# An antibody Fv interface with a HicA family toxin

The target was an addiction module toxin of the HicA family.

Target sequence: MRLPRDVNGEEAVRALLRLGFSDLRQTGSHRIMRKEGRTVVVPMHRPIKPGTLKGLIEQSGVSLDDFLREL

Starting Fv, numbered sequentially along each chain: VH: EVQLVQSGAEVKKPGASVKVSCKASGYTFRDDGIHWVRQAPGQGLEWIGGISPRYDDPIYRRKFQGRVTMTADTSTSTVYMELSSLRSEDTAVYYCARFHGNAFDYWGQGTLVTVSS VL: DVQVTQSPSSLSASVGDRVTITCRSSQSVEEILGKTLLSWYLHKPGKAPQLLIYEASNRASGVPDRFSGSGSGTDFTLTISSLQPEDFATYYCMQDNGDNYTFGQGTKVEIK

Structure prediction before any mutation:
Amino acid sequence: MRLPRDVNGEEAVRALLRLGFSDLRQTGSHRIMRKEGRTVVVPMHRPIKPGTLKGLIEQSGVSLDDFLREL
Amino acid sequence: EVQLVQSGAEVKKPGASVKVSCKASGYTFRDDGIHWVRQAPGQGLEWIGGISPRYDDPIYRRKFQGRVTMTADTSTSTVYMELSSLRSEDTAVYYCARFHGNAFDYWGQGTLVTVSS
Amino acid sequence: DVQVTQSPSSLSASVGDRVTITCRSSQSVEEILGKTLLSWYLHKPGKAPQLLIYEASNRASGVPDRFSGSGSGTDFTLTISSLQPEDFATYYCMQDNGDNYTFGQGTKVEIK
């Protein structure tokens, strides 16, 4: 399954919310999402590159398929 | 400049509910959470909960879970805290505060809630 | 649950004194993006609390140089290098981990 290009921070945050993460705070241009001790850092001011998106999905502990279903 | 303006003082009987408003201005309302902190007479500061206005996503201190509700109205840049089943120990000054830069950097003027029989 | 204890609970001091207040957390205070989630506040009766120090050691805008914060892990310190008349107040530290925002019990600084 190919990682999408041009995912923005809002789309990623909304996916994480549907997956049970909470929106803790914004630090600089990043939003900090948390679930059960897992912290995910989401860039907000520009589209997320595929490599960065892969990294934040790995931080979440959620499978790629589950994350993509919630986009 | 950032400003948080709260609704006025309330007097309530035990068992009632109170709803306090906090109107924000001077920043992009959706960007930062607004939290509620109270101080009862002779006591320290006590965190109650907070809300992310962007996603209407509250978190509550466990002690208040089940009797506090926080909501945000982005069209008026206002956050509300409702506390139900009031008791005399809920008598306190209630503050709203913006959470920005990993701290509570701006605070409302406070709202005295008095619960008396 | 994280517990936060300040020491001392109160103190008496004179204008010009160096004042040190400590804050101890029952668990190591969390870091997010290298920032320690510990802040200090000043509170006077009838007024809203005022932010003094954020991220353990950063002075908030408009806060005089006589206020400084330090520490890491579980132990933190607020220092007032030369106490001024307007500094007689109650001081609070706060730690947060996203789930719990915990204030210390407060330290009342009184005129001697």
């Amino acid at each position: 399954m190919r990682l999408p290009r041009d995912v923005n921070g809002e789309e990623a945050v909304r996916a994480l919310l549907r997956l049970g993460f909470s929106d803790l705070r914004q630090t600089g241009s990043h939003r900090i999402m948390r679930k059960e001790g897992r912290t995910v850092v989401v860039p907000m001011h520009r589209p997320i590159k595929p490599g960065t998106l892969k990294g934040l999905i790995e931080q979440s502990g959620v499978s790629l398929d589950d994350f993509l279903r919630e986009l | 400049e950032v400003q948080l303006v709260q609704s006025g003082a309330e007097v309530k009987k035990p068992g009632a509910s109170v709803k306090v408003s906090c109107k924000a201005s001077g920043y992009t309302f959706r960007d930062d959470g607004i939290h509620w902190v109270r101080q009862a007479p002779g006591q320290g500061l006590e965190w109650i909960g907070g809300i992310s206005p962007r996603y209407d996503d509250p978190i509550y201190r466990r002690k208040f879970q089940g009797r506090v509700t926080m909501t945000a109205d982005t069209s008026t840049s206002t956050v509300y805290m409702e506390l139900s089943s009031l008791r005399s120990e809920d008598t306190a000054v209630y503050y709203c505060a913006r959470f920005h830069g990993n701290a509570f950097d701006y605070w409302g003027q406070g709202t005295l809630v008095t619960v008396s029989s | 649950d994280v517990q936060v204890t300040q020491s001392p609970s109160s103190l008496s001091a004179s204008v010009g004194d160096r004042v040190t207040i400590t804050c101890r957390s029952s668990q190591s205070v969390e870091e997010i993006l290298g920032k320690t989630l510990l802040s200090w506040y000043l509170h006077k009766p009838g007024k809203a609390p005022q932010l003094l120090i954020y991220e353990a050691s950063n002075r908030a805008s408009g806060v005089p140089d006589r206020f400084s914060g330090s520490g890491s892990g579980t132990d933190f310190t607020l220092t007032i290098s030369s106490l001024q008349p307007e500094d007689f107040a109650t001081y609070y530290c706060m730690q947060d981990n996203g789930d719990n925002y915990t204030f210390g019990q407060g330290t009342k600084v009184e005129i001697k």

All structures and binding outcomes described here were computed, not measured.

## The loops facing target R31 and R34

The first candidate carried VH D31S in CDR-H1, where the aspartate's backbone formed a hydrogen bond to target R31. The predicted outcome for binding was essentially no change, and the starting Fv remained the working design. Serine only grazed target R31, which suggested that neither the acidic side chain nor that bond contributed much.

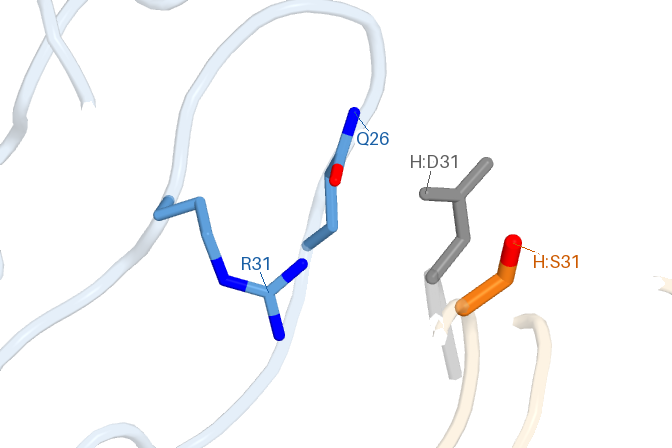
VH D31S beside target Q26 and R31, with the old side chain in gray, the new one in orange and target residues in blue. Only one of the repeated predictions is pictured each time, with dashes for its possible hydrogen bonds; the text follows the consensus of the predictions, so the two can differ.

VL N97G replaced a CDR-L3 asparagine whose backbone hydrogen-bonded to target R34. Predicted binding far surpassed that of the starting Fv, and this candidate became the working design. Glycine kept the bond, while the backbone of VL G98 gained a hydrogen bond to target R25 and VL L33 came against target I32. Having no side chain and unusual backbone freedom, glycine probably let the loop settle more closely onto the target.

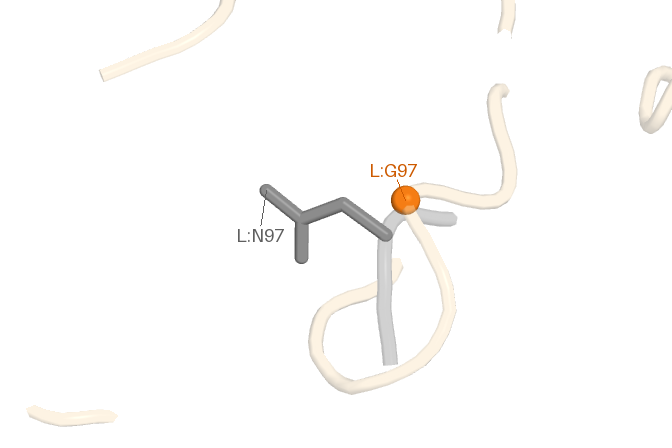
The VL N97G site, with no target residue near enough to be drawn.

Binding was next evaluated for VL G97E, which put a side chain back on the residue whose backbone bonded to target R34. The substitution was predicted to hurt binding, so glycine stayed. Glutamate preserved the backbone bond but formed no salt bridge with the arginine. It may have restricted the loop while offering nothing in return.

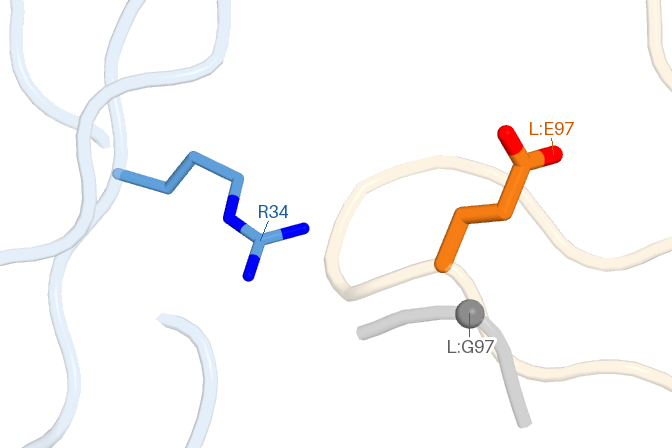
VL G97E shown with target R34.

## The target helix and the adjoining strand

VH Y55E altered a CDR-H2 tyrosine that hydrogen-bonded to target E10 and lay against target E10, V13, R14, L17, D23 and R31. Modelled binding afterwards was much weaker, and the tyrosine was retained.

Glutamate touched only target L17, and VH S52 and VH D57 lost their hydrogen bonds to target D23. Salt bridges appeared from VH R30 to target E10 and from VH R54 to target D23, along with a bond from the VH D31 backbone to target R31, but these did not compensate. The likely costs were the loss of the ring's broad packing surface and the placement of a negative charge near target E10 and D23.

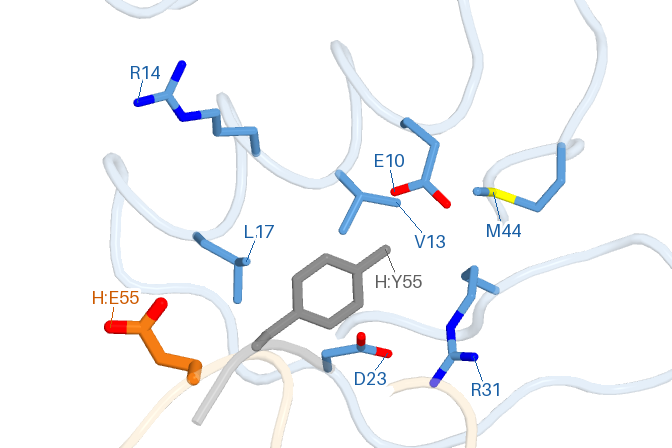
VH Y55E among target E10, V13, R14, L17, D23, R31 and M44.

VH R30T removed a CDR-H1 arginine that sat close to the like charge of target R14. In the predictions it seemed to help binding, and it joined the working design. Threonine made no persistent target contact, although VH S52 gained packing against target D23. The benefit most plausibly came from relieving repulsion between the arginines.

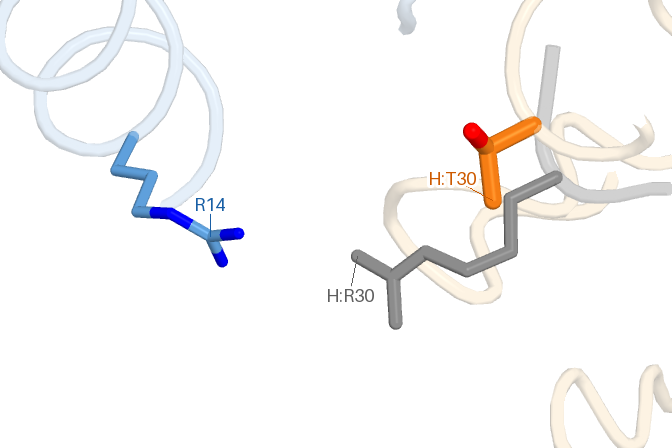
VH R30T shown with target R14.

The next substitution was VH D57S, at a CDR-H2 aspartate that rested against target L17 and hydrogen-bonded to the backbone of target D23. The computed outcome was no appreciable change in binding, so the working design kept aspartate. Serine gave up the leucine contact but preserved the hydrogen bond, suggesting that a small polar group was sufficient here.

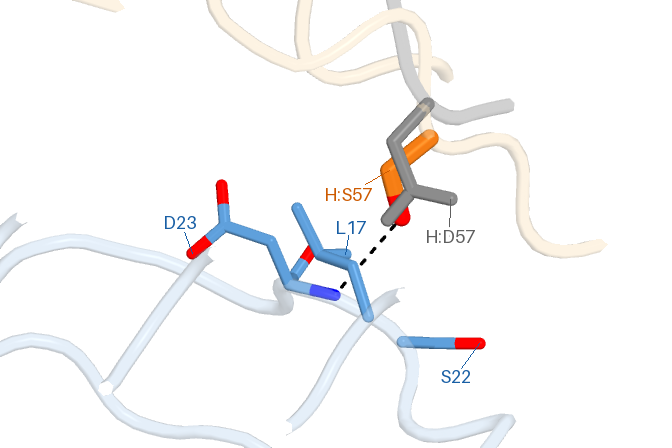
VH D57S beside target L17, S22 and D23.

## The loops around the target's basic strands

VL D96W put tryptophan in place of a CDR-L3 aspartate that formed a salt bridge with target R25. Predicted binding trailed far behind that of the working design, and the candidate was set aside. It could not be placed reliably on the target, leaving its contacts unknown. Removing the arginine's charge partner and crowding the site with a large ring were both plausible causes.

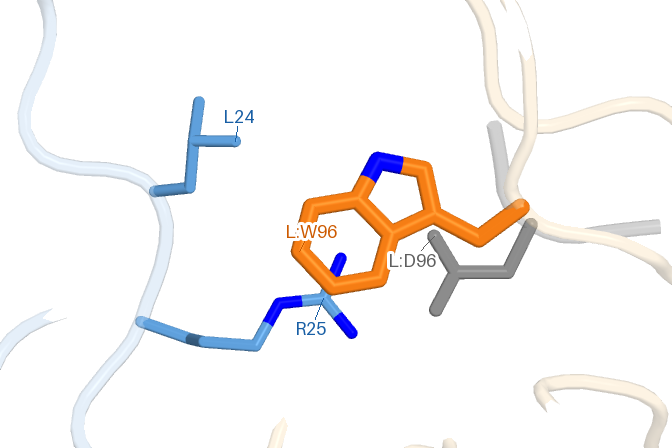
VL D96W laid onto the earlier design's pose, with target L24 and R25.

Binding was then evaluated for VL G97P, again at the glycine whose backbone bonded to target R34. Proline was predicted to hurt binding severely and was not adopted. It made no lasting target contact, and both the VL G98 backbone and VL Y101 lost their hydrogen bonds to target R25. Proline constrains the backbone and lacks an amide hydrogen, so it probably prevented the loop shape that glycine allowed.

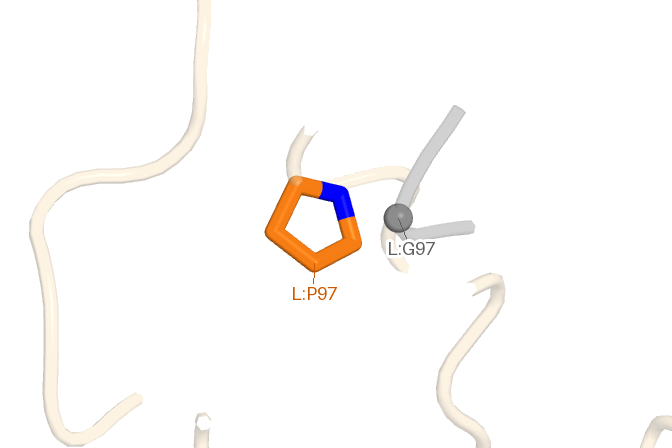
The VL G97P site, with no target residue close enough to appear.

VH H100E changed a CDR-H3 histidine that had no consistent contact with the target. Expected binding after the substitution was about the same, and histidine stayed. Glutamate found no partner either, so the position appeared to contribute little directly to the interface.

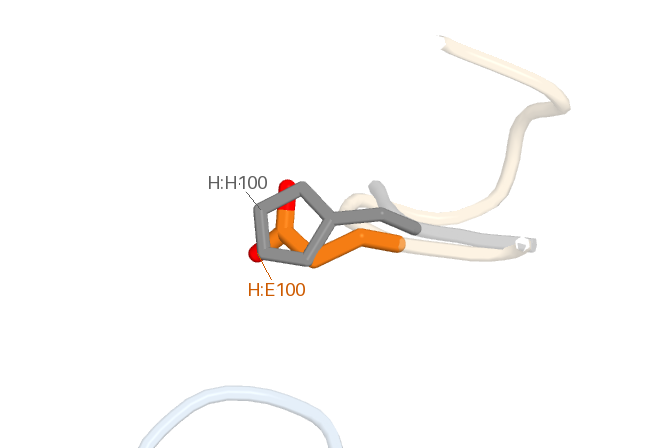
The VH H100E site, with no target residue within drawing range.

VH R54Y replaced a CDR-H2 arginine that lay near the positive charge of target R31. It seemed to hurt modelled binding greatly and was dropped. No dependable arrangement of the complex emerged, so contacts could not explain the decline. The arginine had formed a salt bridge with target E10 in the starting Fv, hinting that its charge was useful despite the nearby repulsion.

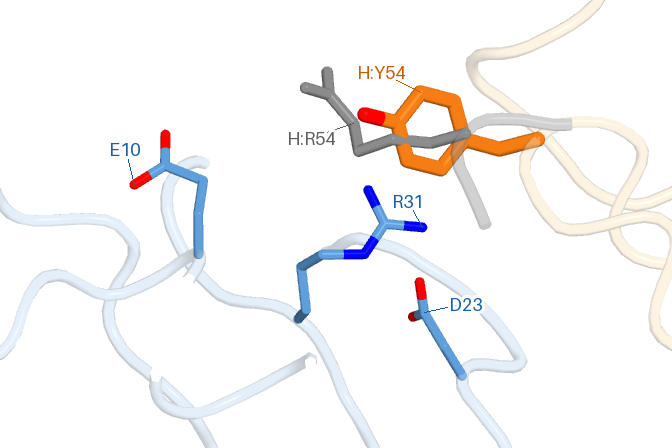
VH R54Y shown with target E10, D23 and R31.

Another candidate carried VL D96Y, at the aspartate paired with target R25. The predicted outcome was a steep decline in binding, and aspartate was kept. The variant's position on the target was uncertain. Since tyrosine and tryptophan fared alike, the site probably needed a compact acid, although these candidates did not separate lost charge from added bulk.

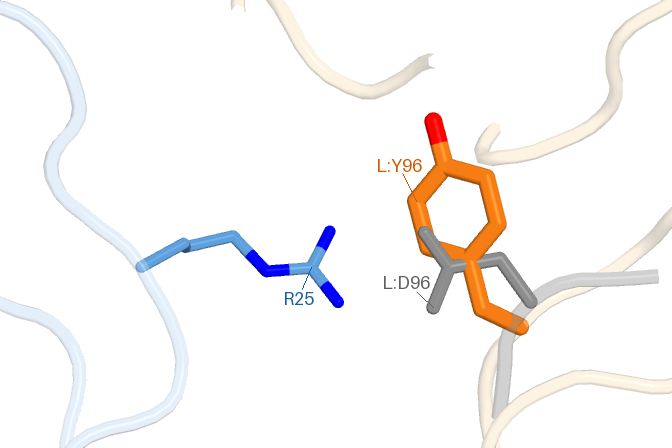
VL D96Y superimposed on the earlier design's pose, with target R25.

VH N102E placed a longer, acidic side chain at a CDR-H3 asparagine that hydrogen-bonded to target R25. Computed binding fell far short of that of the working design, which stayed as it was.

Glutamate formed a salt bridge with target R25 and both hydrogen-bonded to and pressed against target T27. VH I59 also met target L24, and VL D99 met target R34, but the VL G98 backbone lost its bond to target R25. The added contacts may have come at the price of disturbing the way CDR-L3 held that arginine.

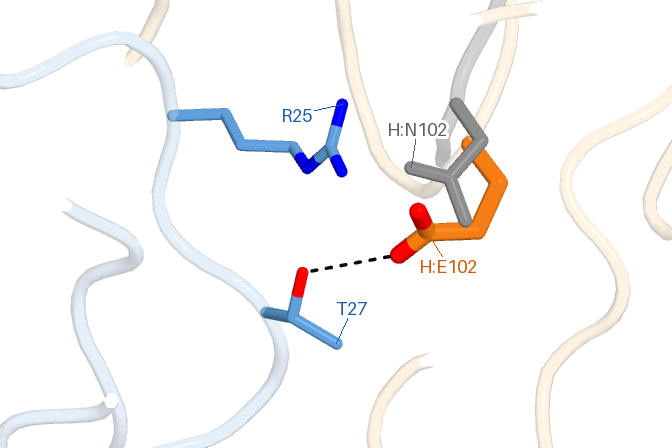
VH N102E beside target R25 and T27.

Binding was evaluated for VL I32V, which shortened a CDR-L1 side chain nestled against target I32. It was predicted to hurt binding greatly, so isoleucine remained. Valine still touched target I32, but the bond from the VL G98 backbone to target R25 disappeared. A subtle packing shift may have spread to CDR-L3, though the contacts only partly explained so large an effect.

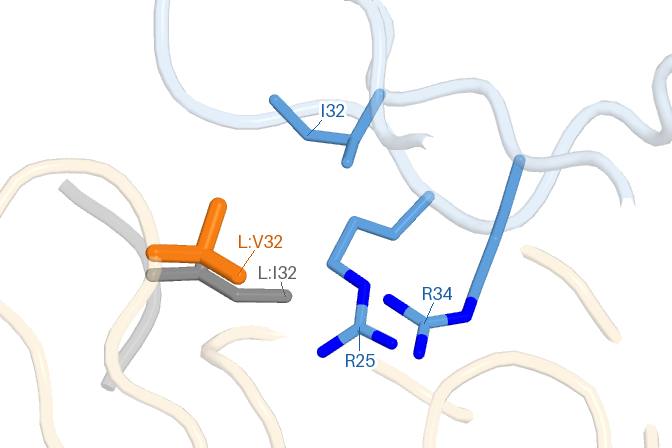
VL I32V shown with target R25, I32 and R34.

## The VH side of the interface

VH Y55K exchanged the tyrosine that hydrogen-bonded to target E10 and covered the surface formed by target E10, V13, R14, L17, D23 and R31. Predicted binding afterwards was far weaker, and the substitution was rejected. The lysine variant had no well-defined bound position. With side chains of either charge faring poorly, the likeliest common cause was loss of the aromatic ring's packing.

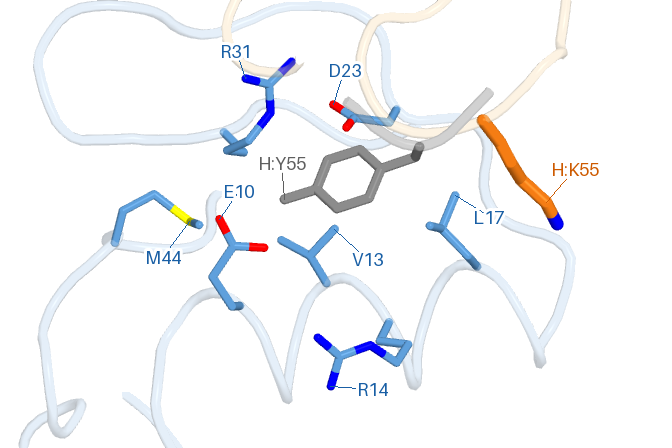
VH Y55K among target E10, V13, R14, L17, D23, R31 and M44.

VH N102D converted the asparagine bonded to target R25 into an acid of nearly the same size. In the predictions it seemed to hurt binding, and asparagine was retained. Aspartate formed a salt bridge with target R25, as glutamate had. Because VL D96 already paired with that arginine, another acid may have cost more in desolvation and repulsion than it returned, with glutamate's length adding a further penalty.

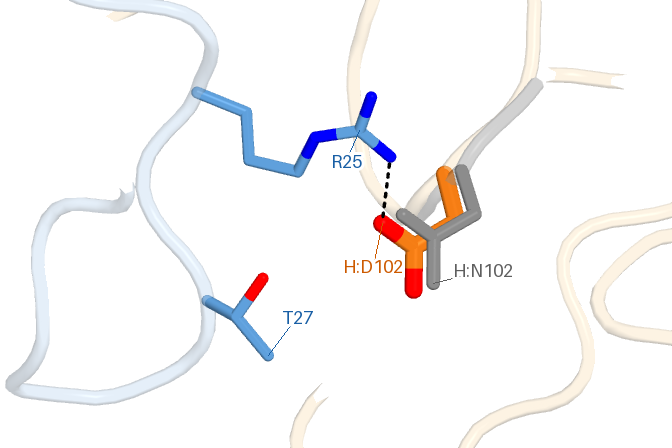
VH N102D beside target R25 and T27.

VH G33N added a side chain at a CDR-H1 glycine that had no regular contact with the target. The predicted outcome was an improvement in binding, and this candidate became the working design. Asparagine hydrogen-bonded to the backbone of target D23 and L24, and also to target R31. In addition, the VH D31 backbone bonded to target R31, and VH R54 settled against that same residue. The amide apparently reached polar groups along the target strand that glycine could not, and may have steadied the neighbouring arginine.

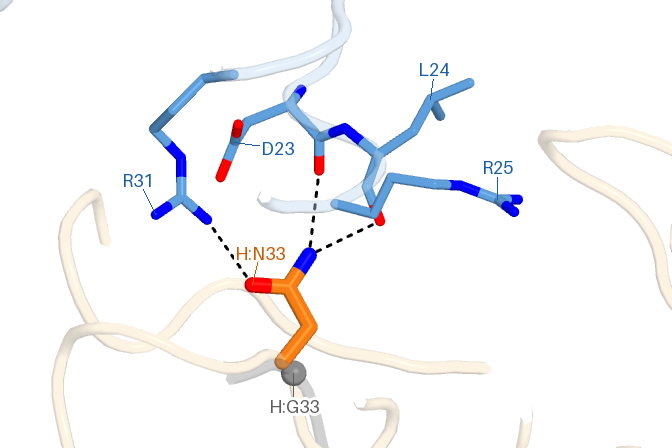
VH G33N shown with target D23, L24, R25 and R31.

VH R54Y was examined again in this background, where the arginine formed a salt bridge with target E10 and lay against target R31 despite their like charges. Modelled binding trailed far behind that of the working design, so arginine stayed. Tyrosine only brushed target E10 and R14. VH Y55 lost its hydrogen bond and packing with target E10, and VL D99 lost contact with target L24. The arginine thus probably supplied a useful charge pair and helped position target E10 for the adjacent tyrosine.

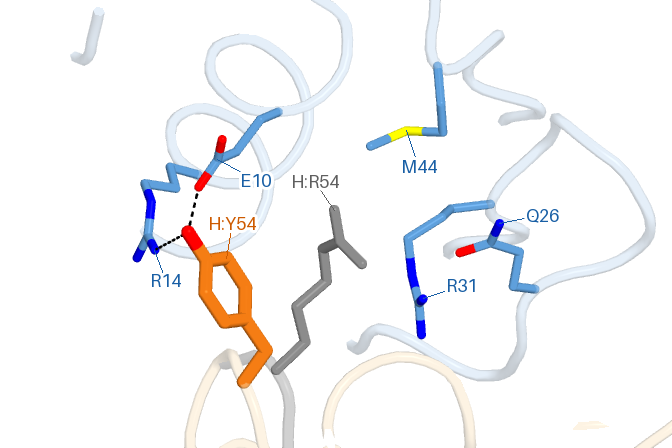
VH R54Y among target E10, R14, Q26, R31 and M44.

## The interface as a whole

The best design of the series was VH R30T + VH G33N + VL N97G. It was predicted to bind far better than the starting Fv, and its interface was modelled with confidence.

Final sequence: VH: EVQLVQSGAEVKKPGASVKVSCKASGYTFTDDNIHWVRQAPGQGLEWIGGISPRYDDPIYRRKFQGRVTMTADTSTSTVYMELSSLRSEDTAVYYCARFHGNAFDYWGQGTLVTVSS VL: DVQVTQSPSSLSASVGDRVTITCRSSQSVEEILGKTLLSWYLHKPGKAPQLLIYEASNRASGVPDRFSGSGSGTDFTLTISSLQPEDFATYYCMQDGGDNYTFGQGTKVEIK

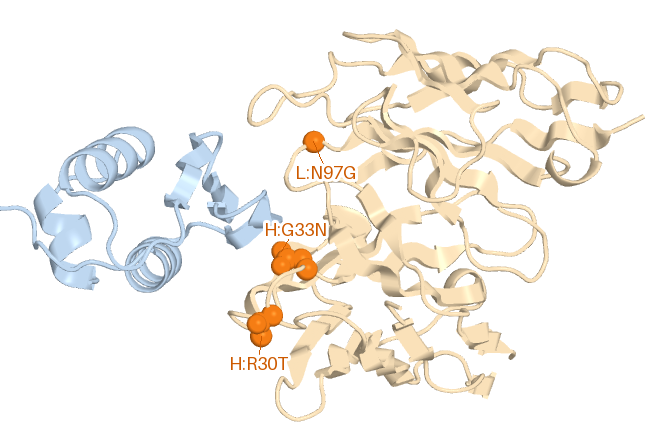
The whole final complex, with the target in pale blue, the binder in pale orange and side chains that differ from the start as orange spheres.

The predictions favored a binder anchored both at the target helix and around target R25. At the helix, they favored tyrosine at VH 55 for broad packing and arginine at VH 54 to pair with target E10. Neutral threonine was preferred to arginine at VH 30, near target R14, while asparagine at VH 33 supplied hydrogen bonds to the adjoining strand.

Around target R25, they favored a compact acid at VL 96, a neutral amide at VH 102 and glycine at VL 97, with isoleucine at VL 32 against target I32. The bond from the VL G98 backbone to target R25 was a useful sign: it appeared with a large predicted gain and vanished in several large losses. VH 31 and VH 57 tolerated serine, and VH 100 tolerated glutamate.

The changes to avoid, on these predictions, were charged replacements for VH Y55, aromatic rings at VH 54 or VL 96, an acid at VH 102, a shorter side chain at VL 32, and residues that restricted VL 97, above all proline.